# Designing a minibinder for a Hahella isomerase

The binder covers a surface of Hahella 5-carboxymethyl-2-hydroxymuconate isomerase formed by two helical stretches and nearby loops. All structures and binding outcomes described here are computed, and none has been measured.

Target sequence: MPHLTLEYTSNLRGAADFQRLFNDIHTRMMSTGEFSLNDIKSRAYEATEYVIGDGDIGRSFVHLKVALLAGRSQEQKQLVGDLCLQALREAYQKELLSGDCQLCVELLDIHRENYFKALA

Starting 70-residue binder: MAEIARQAAELGRRMVGAGPEEEQEIELQLLLLAHRIKESGLTDPATKALKAAIFAMVHELAERRYQRNQ

The predicted pose of the binder on its target:
Amino acid sequence: MPHLTLEYTSNLRGAADFQRLFNDIHTRMMSTGEFSLNDIKSRAYEATEYVIGDGDIGRSFVHLKVALLAGRSQEQKQLVGDLCLQALREAYQKELLSGDCQLCVELLDIHRENYFKALA
Amino acid sequence: MAEIARQAAELGRRMVGAGPEEEQEIELQLLLLAHRIKESGLTDPATKALKAAIFAMVHELAERRYQRNQ
Repeated sequence: MPHLTLEYTSNLRGAADFQRLFNDIHTRMMSTGEFSLNDIKSRAYEATEYVIGDGDIGRSFVHLKVALLAGRSQEQKQLVGDLCLQALREAYQKELLSGDCQLCVELLDIHRENYFKALA
Repeated sequence: MAEIARQAAELGRRMVGAGPEEEQEIELQLLLLAHRIKESGLTDPATKALKAAIFAMVHELAERRYQRNQ
């Protein structure tokens, strides 16, 4: 049951079209054959308060957490991480030009015994 | 730094009345100037102020784009 949480610094507001970005990521994830499209849930949050390192002006980040059911091999996680990072690089390619924007993808495990879902 | 400041000022003047296509070009140029500042390694107050002005213009252009798409 994938859950994607994207956080971005407020100085990146308006840089990405999140509907397009999440649809792209969902399509890439589905292409692995490991996920049902309807199970992938994505959301984005703006960090209006943030500091990066020494606080120099112009620095920004995007952090995508990808929570997947535990038990996948490192190779499977690497593939998902690479596909997500590719999508982020395309979405933020202009912002990357400054050299002050960092794009990060983190894979997290969901343990089945701790995950509860209600269906209608 | 003086050349970067001159170029940034000209880009700021071009933002007045710019249409979306010109705004995209201006934003690209501003980000490339920010990259040149980063490559210089300079951190004196004047350089920091120039970097802040450049990113203020970048953020203004991004806000214009966001508002157009609402």

The surface spans target Ser10–Ala15, Asp56–Gly58 and Lys94–Asp100. Each candidate makes substitutions in the template, the best binder so far.

## Candidate 1

Problem: Binder Leu28, in helix 2, has no assignable contacts because the starting design lacks a reliable pose. What is the expected binding outcome of Leu28Ile?

Solution: Probably improved binding. Ile28 packs against target Lys94 and Leu97, and its branched shape may suit their nonpolar carbons better. This becomes the template.

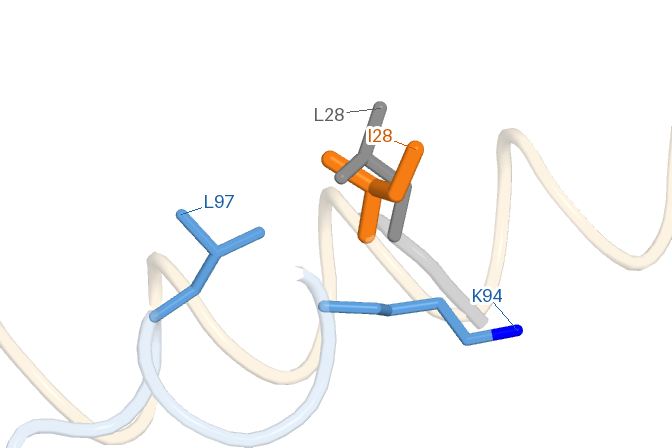
Leu28Ile beside target Lys94 and Leu97, with the old side chain gray, the new one orange and target residues blue. Each close-up shows one of several predicted models, with close polar atoms joined by dashes; some don't hold up in repeat predictions, and the text doesn't count them.

## Candidate 2

Problem: Binder Leu31 (helix 2) rests against target Lys94 and Ser98. Binder Lys51 (helix 3) forms salt bridges with target Asp56 and Asp100 and touches Ile57. If we make Leu31Val/Lys51Pro, do we lose predicted affinity?

Solution: Yes, predicted affinity falls sharply, and no reliable pose remains. Valine has less reach, while proline removes a charge and can disrupt helices. Either could be responsible.

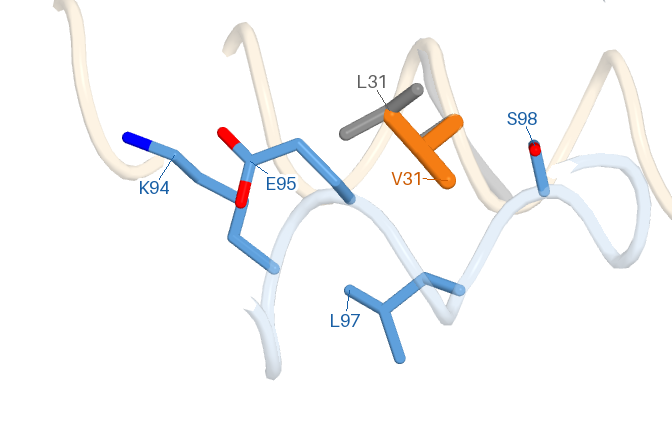
Leu31Val, overlaid on the template pose, near target Lys94 and Ser98.

## Candidate 3

Problem: Binder Leu31 contacts target Lys94 and Ser98. Is Leu31Phe predicted to improve binding, or is it a liability?

Solution: It's a major predicted liability, leaving the pose uncertain. A rigid ring may not fit leucine's space.

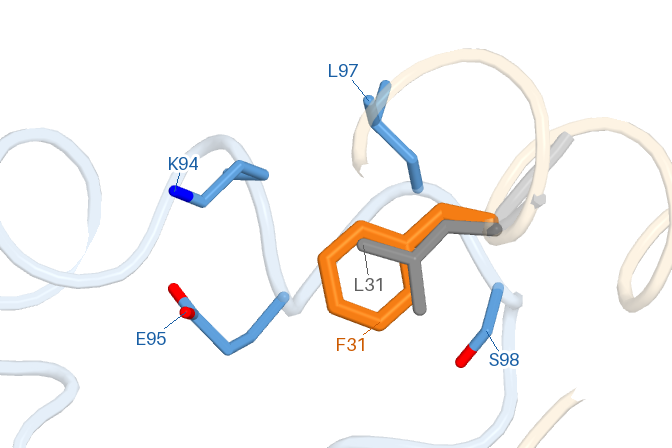
Leu31Phe, overlaid on the template pose, near target Lys94 and Leu97.

## Candidate 4

Problem: Binder Lys38 (helix 2) touches target Gly99 and pairs with Asp100, while binder Lys51 bridges target Asp56 and Asp100. What is the expected binding outcome of Lys38Leu/Lys51Ile?

Solution: Probably much weaker binding, with no dependable pose. Hydrocarbon side chains cannot form salt bridges, which likely leaves the acidic loops without partners.

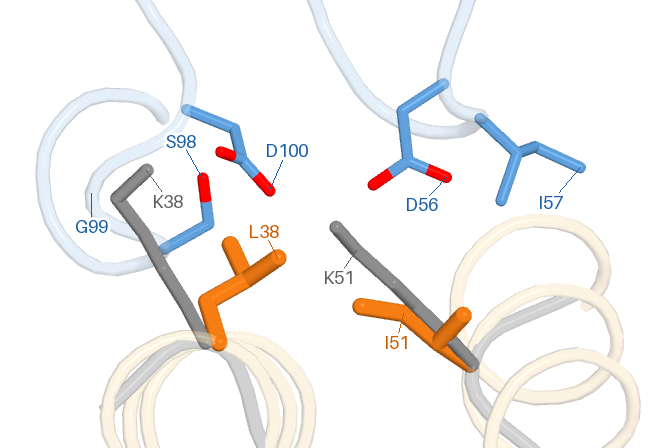
Lys38Leu/Lys51Ile, overlaid on the template pose, near target Asp56 and Asp100.

## Candidate 5

Problem: Binder Ala34 (helix 2) grazes target Ser98, and binder Lys38 meets target Gly99 and Asp100. If we make Ala34Leu/Lys38Arg, do we lose predicted affinity?

Solution: Yes, the predicted loss is large, and the placement becomes unreliable. Arginine keeps the charge, so crowding by leucine is plausible, though not isolated here.

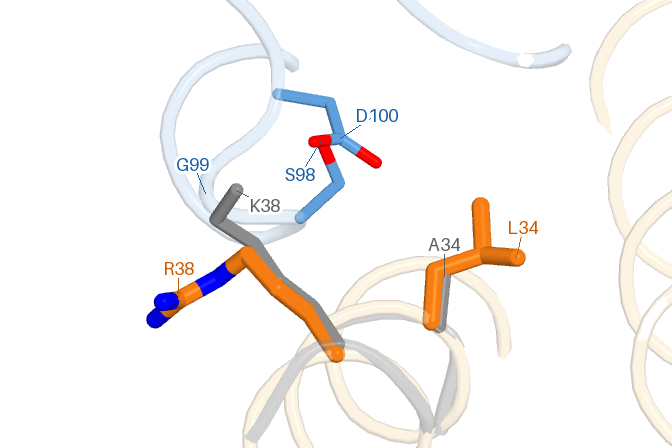
Ala34Leu/Lys38Arg, overlaid on the template pose, near target Ser98 and Asp100.

## Candidate 6

Problem: Binder Ala62 (helix 3) just brushes target Arg13. Is Ala62Trp predicted to help binding, or is it a liability?

Solution: It's a severe predicted liability, with no settled pose. The broad, rigid indole may fit poorly among the largely polar neighbours.

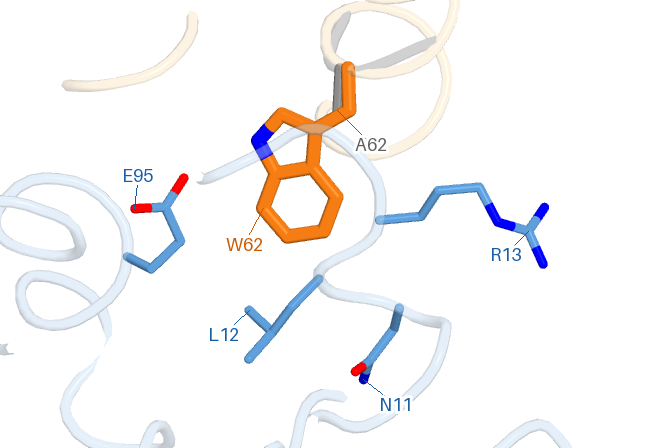
Ala62Trp, overlaid on the template pose, near target Arg13 and Glu95.

## Candidate 7

Problem: Binder Glu27 (helix 2) lies along target Lys94 and forms a salt bridge with it, close to the like-charged Glu95. Binder Leu31 also touches that lysine. What is the expected binding outcome of Glu27Leu/Leu31Tyr?

Solution: Probably greatly diminished binding, without a trustworthy pose. The lost charge, the added ring or both could explain it.

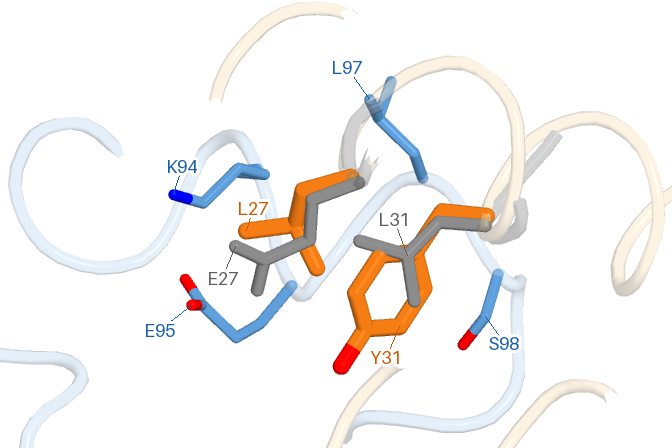
Glu27Leu/Leu31Tyr, overlaid on the template pose, near target Lys94 and Glu95.

## Candidate 8

Problem: Binder Gln24 (helix 2) skims target Lys94, and binder Lys51 pairs with target Asp56 and Asp100. If we make Gln24Phe/Lys51Tyr, do we lose predicted affinity?

Solution: Yes, predicted affinity drops steeply, and the pose is in doubt. Tyrosine cannot replace the salt bridges, though phenylalanine may share the blame.

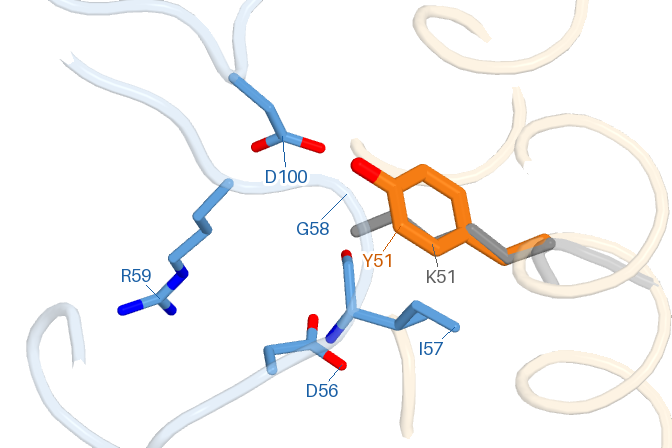
Lys51Tyr, overlaid on the template pose, near target Asp56 and Asp100.

## Candidate 9

Problem: Binder Gln24 lightly contacts target Lys94, and binder Leu32 (helix 2) packs against target Leu97. Is Gln24Pro/Leu32Phe predicted to improve binding, or is it a liability?

Solution: It's a predicted liability, milder than the earlier losses, but again without a reliable pose. Proline may disturb the helix, or phenylalanine may spoil the leucine-to-leucine fit.

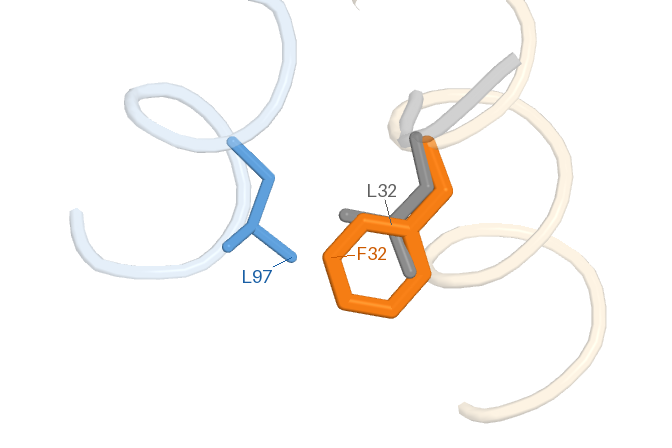
Leu32Phe beside target Leu97.

## Candidate 10

Problem: In helix 3, binder Phe55 lies against target Gly58, and binder Tyr66 against target Gly14. What is the expected binding outcome of Phe55Trp/Tyr66Ser?

Solution: Probably far weaker binding, with no clear placement. Glycines let rings lie close to the backbone. Enlarging one ring or deleting the other could undo that fit.

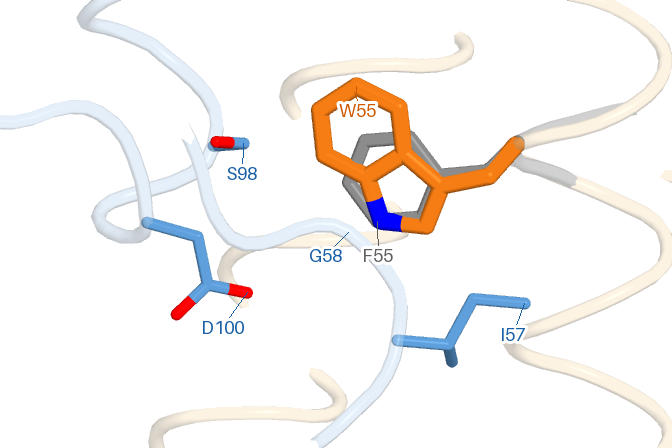
Phe55Trp, overlaid on the template pose, near target Ile57 and Gly58.

## Candidate 11

Problem: Binder Arg65 (helix 3) sits near target Lys94, another positive charge. If we make Arg65Tyr, do we lose predicted affinity?

Solution: Yes, predicted affinity falls a long way, and the pose becomes uncertain. Removing a repulsion might be expected to help, so the contacts do not explain this.

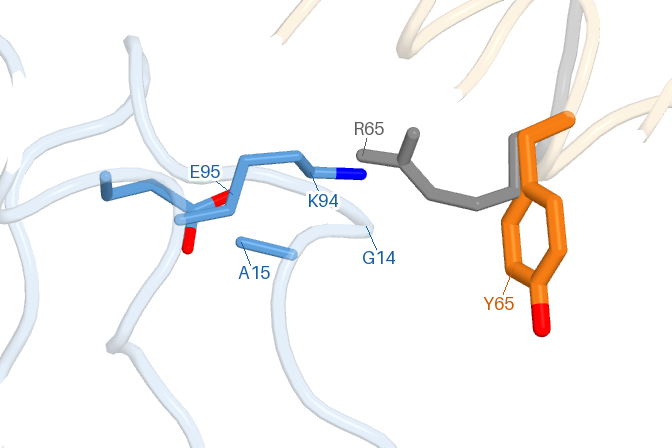
Arg65Tyr, overlaid on the template pose, near target Lys94 and Glu95.

## Candidate 12

Problem: Binder Leu31 packs against target Lys94 and Ser98. Is Leu31Asn predicted to improve binding, or is it a liability?

Solution: It's a large predicted liability, lacking a dependable pose. Asparagine is roughly leucine-shaped but polar. Together with the phenylalanine result, this suggests that both shape and nonpolar character matter.

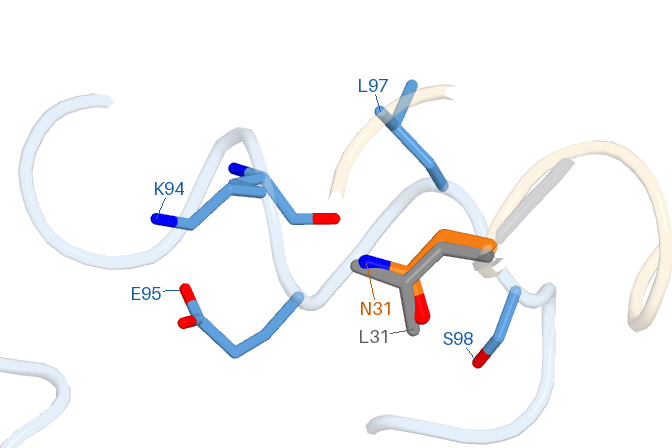
Leu31Asn, overlaid on the template pose, near target Lys94 and Ser98.

## Candidate 13

Problem: Binder Glu27 pairs with target Lys94 but lies near Glu95. What is the expected binding outcome of Glu27Ala?

Solution: Probably much poorer binding, with the pose unresolved. The salt bridge and packing apparently outweigh any repulsion from target Glu95.

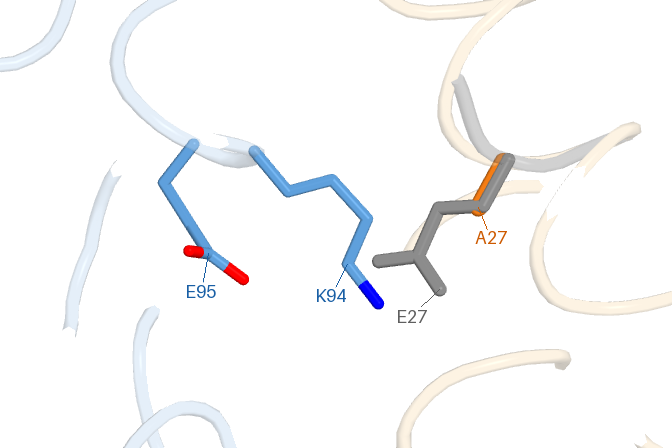
Glu27Ala, overlaid on the template pose, near target Lys94 and Glu95.

## Candidate 14

Problem: Binder Arg65 neighbours the like-charged target Lys94. If we make Arg65Trp, do we lose predicted affinity?

Solution: Yes, the predicted fall is steep, and no credible pose emerges. Both aromatics tried here fare badly, for reasons the contacts do not reveal.

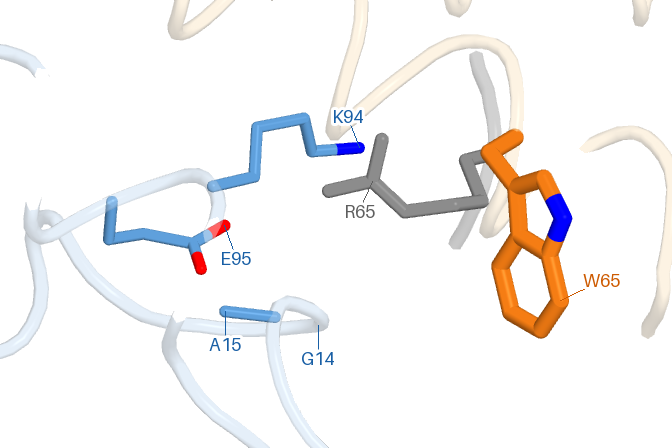
Arg65Trp, overlaid on the template pose, near target Ala15 and Lys94.

## Candidate 15

Problem: Binder His35 (helix 2) hydrogen-bonds to the backbone of target Leu97 and touches Ser98. Binder Lys38 meets target Gly99 and Asp100. Is His35Lys/Lys38Arg predicted to improve binding, or is it a liability?

Solution: It improves predicted binding and becomes the template. Lys35 gives up the hydrogen bond but still touches target Ser98, and Arg38 keeps both of its predecessor's contacts. Elsewhere, binder Phe55 now packs against target Asp100, and binder Glu63 forms a salt bridge with target Arg13.

The binder may sit slightly differently, though neither substitution can be credited alone. Arginine's acceptance here also casts further suspicion on Ala34Leu in candidate 5.

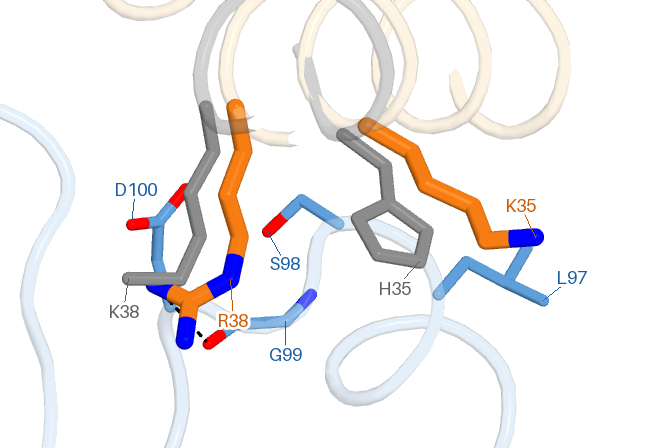
His35Lys/Lys38Arg beside target Leu97, Ser98, Gly99 and Asp100.

## Candidate 16

Problem: Binder Glu27 pairs with target Lys94, and binder Glu63 (helix 3) with target Arg13. What is the expected binding outcome of Glu27Asn/Glu63Ser?

Solution: Probably severely diminished binding, with no firm placement. Neutral replacements forfeit both salt bridges, a likely cause, although their shares cannot be separated.

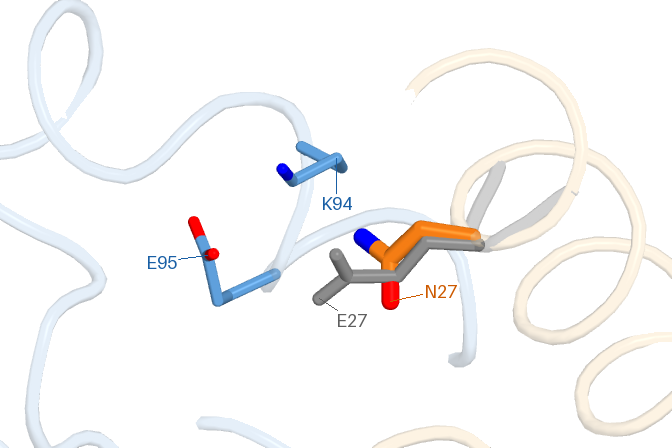
Glu27Asn, overlaid on the template pose, near target Lys94 and Glu95.

## Candidate 17

Problem: Binder Glu27 lies near both target Lys94 and Glu95. If we make Glu27Lys, do we lose predicted affinity?

Solution: Yes, predicted affinity plunges, and the pose is unreliable. Every replacement tried here removes the negative charge, suggesting that target Lys94 is the partner that matters.

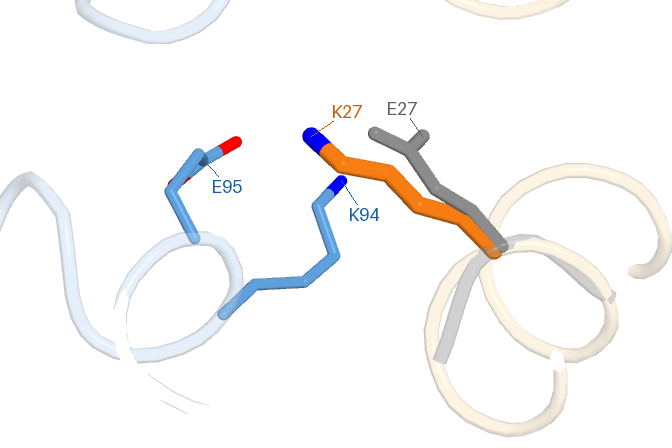
Glu27Lys, overlaid on the template pose, near target Lys94 and Glu95.

## Candidate 18

Problem: Binder Ala62 makes only glancing contact with target Arg13. Is Ala62Lys predicted to improve binding, or is it a liability?

Solution: It greatly improves predicted binding and becomes the template. Lys62 packs against target Leu12, Ala15 and Glu95 and forms a salt bridge with that glutamate, despite the nearby positive Lys94. Binder Gln24 also gains a hydrogen bond to target Lys94. A slender, flexible chain with a charged tip probably succeeds where tryptophan offered only bulk.

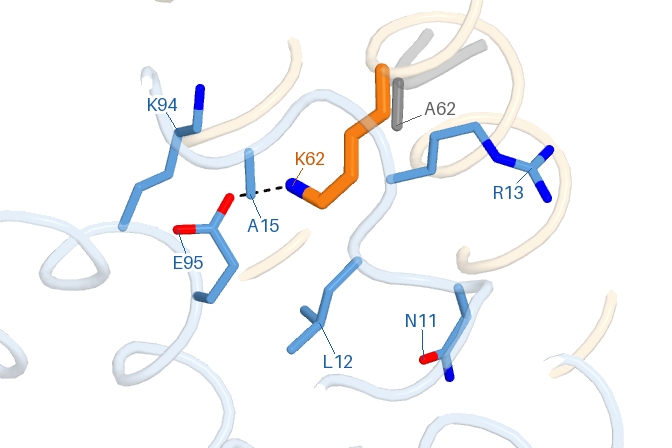
Ala62Lys beside target Leu12, Ala15, Lys94 and Glu95.

## What this target wants

The best design, candidate 18, carries Leu28Ile/His35Lys/Lys38Arg/Ala62Lys. It has a confidently modelled interface and is predicted to bind far better than the start.

Final sequence: MAEIARQAAELGRRMVGAGPEEEQEIEIQLLLLAKRIRESGLTDPATKALKAAIFAMVHELKERRYQRNQ

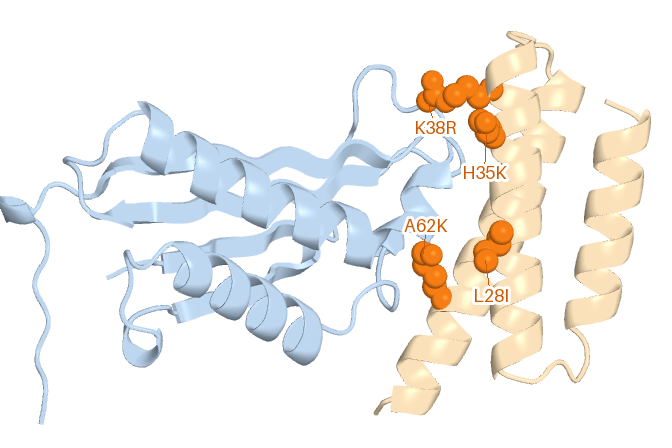
The final complex, with the target pale blue, the binder pale orange and side chains that differ from the start as orange spheres.

On binder helix 2, the predictions favor surrounding target Lys94 with a hydrogen-bonding Gln24, an acidic Glu27 and aliphatic Ile28 and Leu31. Binder Ile28 and Leu32 cover target Leu97. Binder Lys35 touches target Ser98, while Arg38 pairs with target Asp100 and hydrogen-bonds to the Gly99 backbone.

On binder helix 3, they favor complementary charges: Lys51 for target Asp56 and Asp100, Lys62 for target Glu95, and Glu63 for target Arg13. Binder Phe55 and Tyr66 supply rings against target Gly58 and Gly14. Support for positions 24, 32, 35, 38, 51, 55, 63 and 66 rests on contacts and paired substitutions only.

The predictions argue against removing the acid at binder position 27, replacing Leu31, or placing large aromatics at 62 or 65. A nearby like charge is not enough reason to change a residue.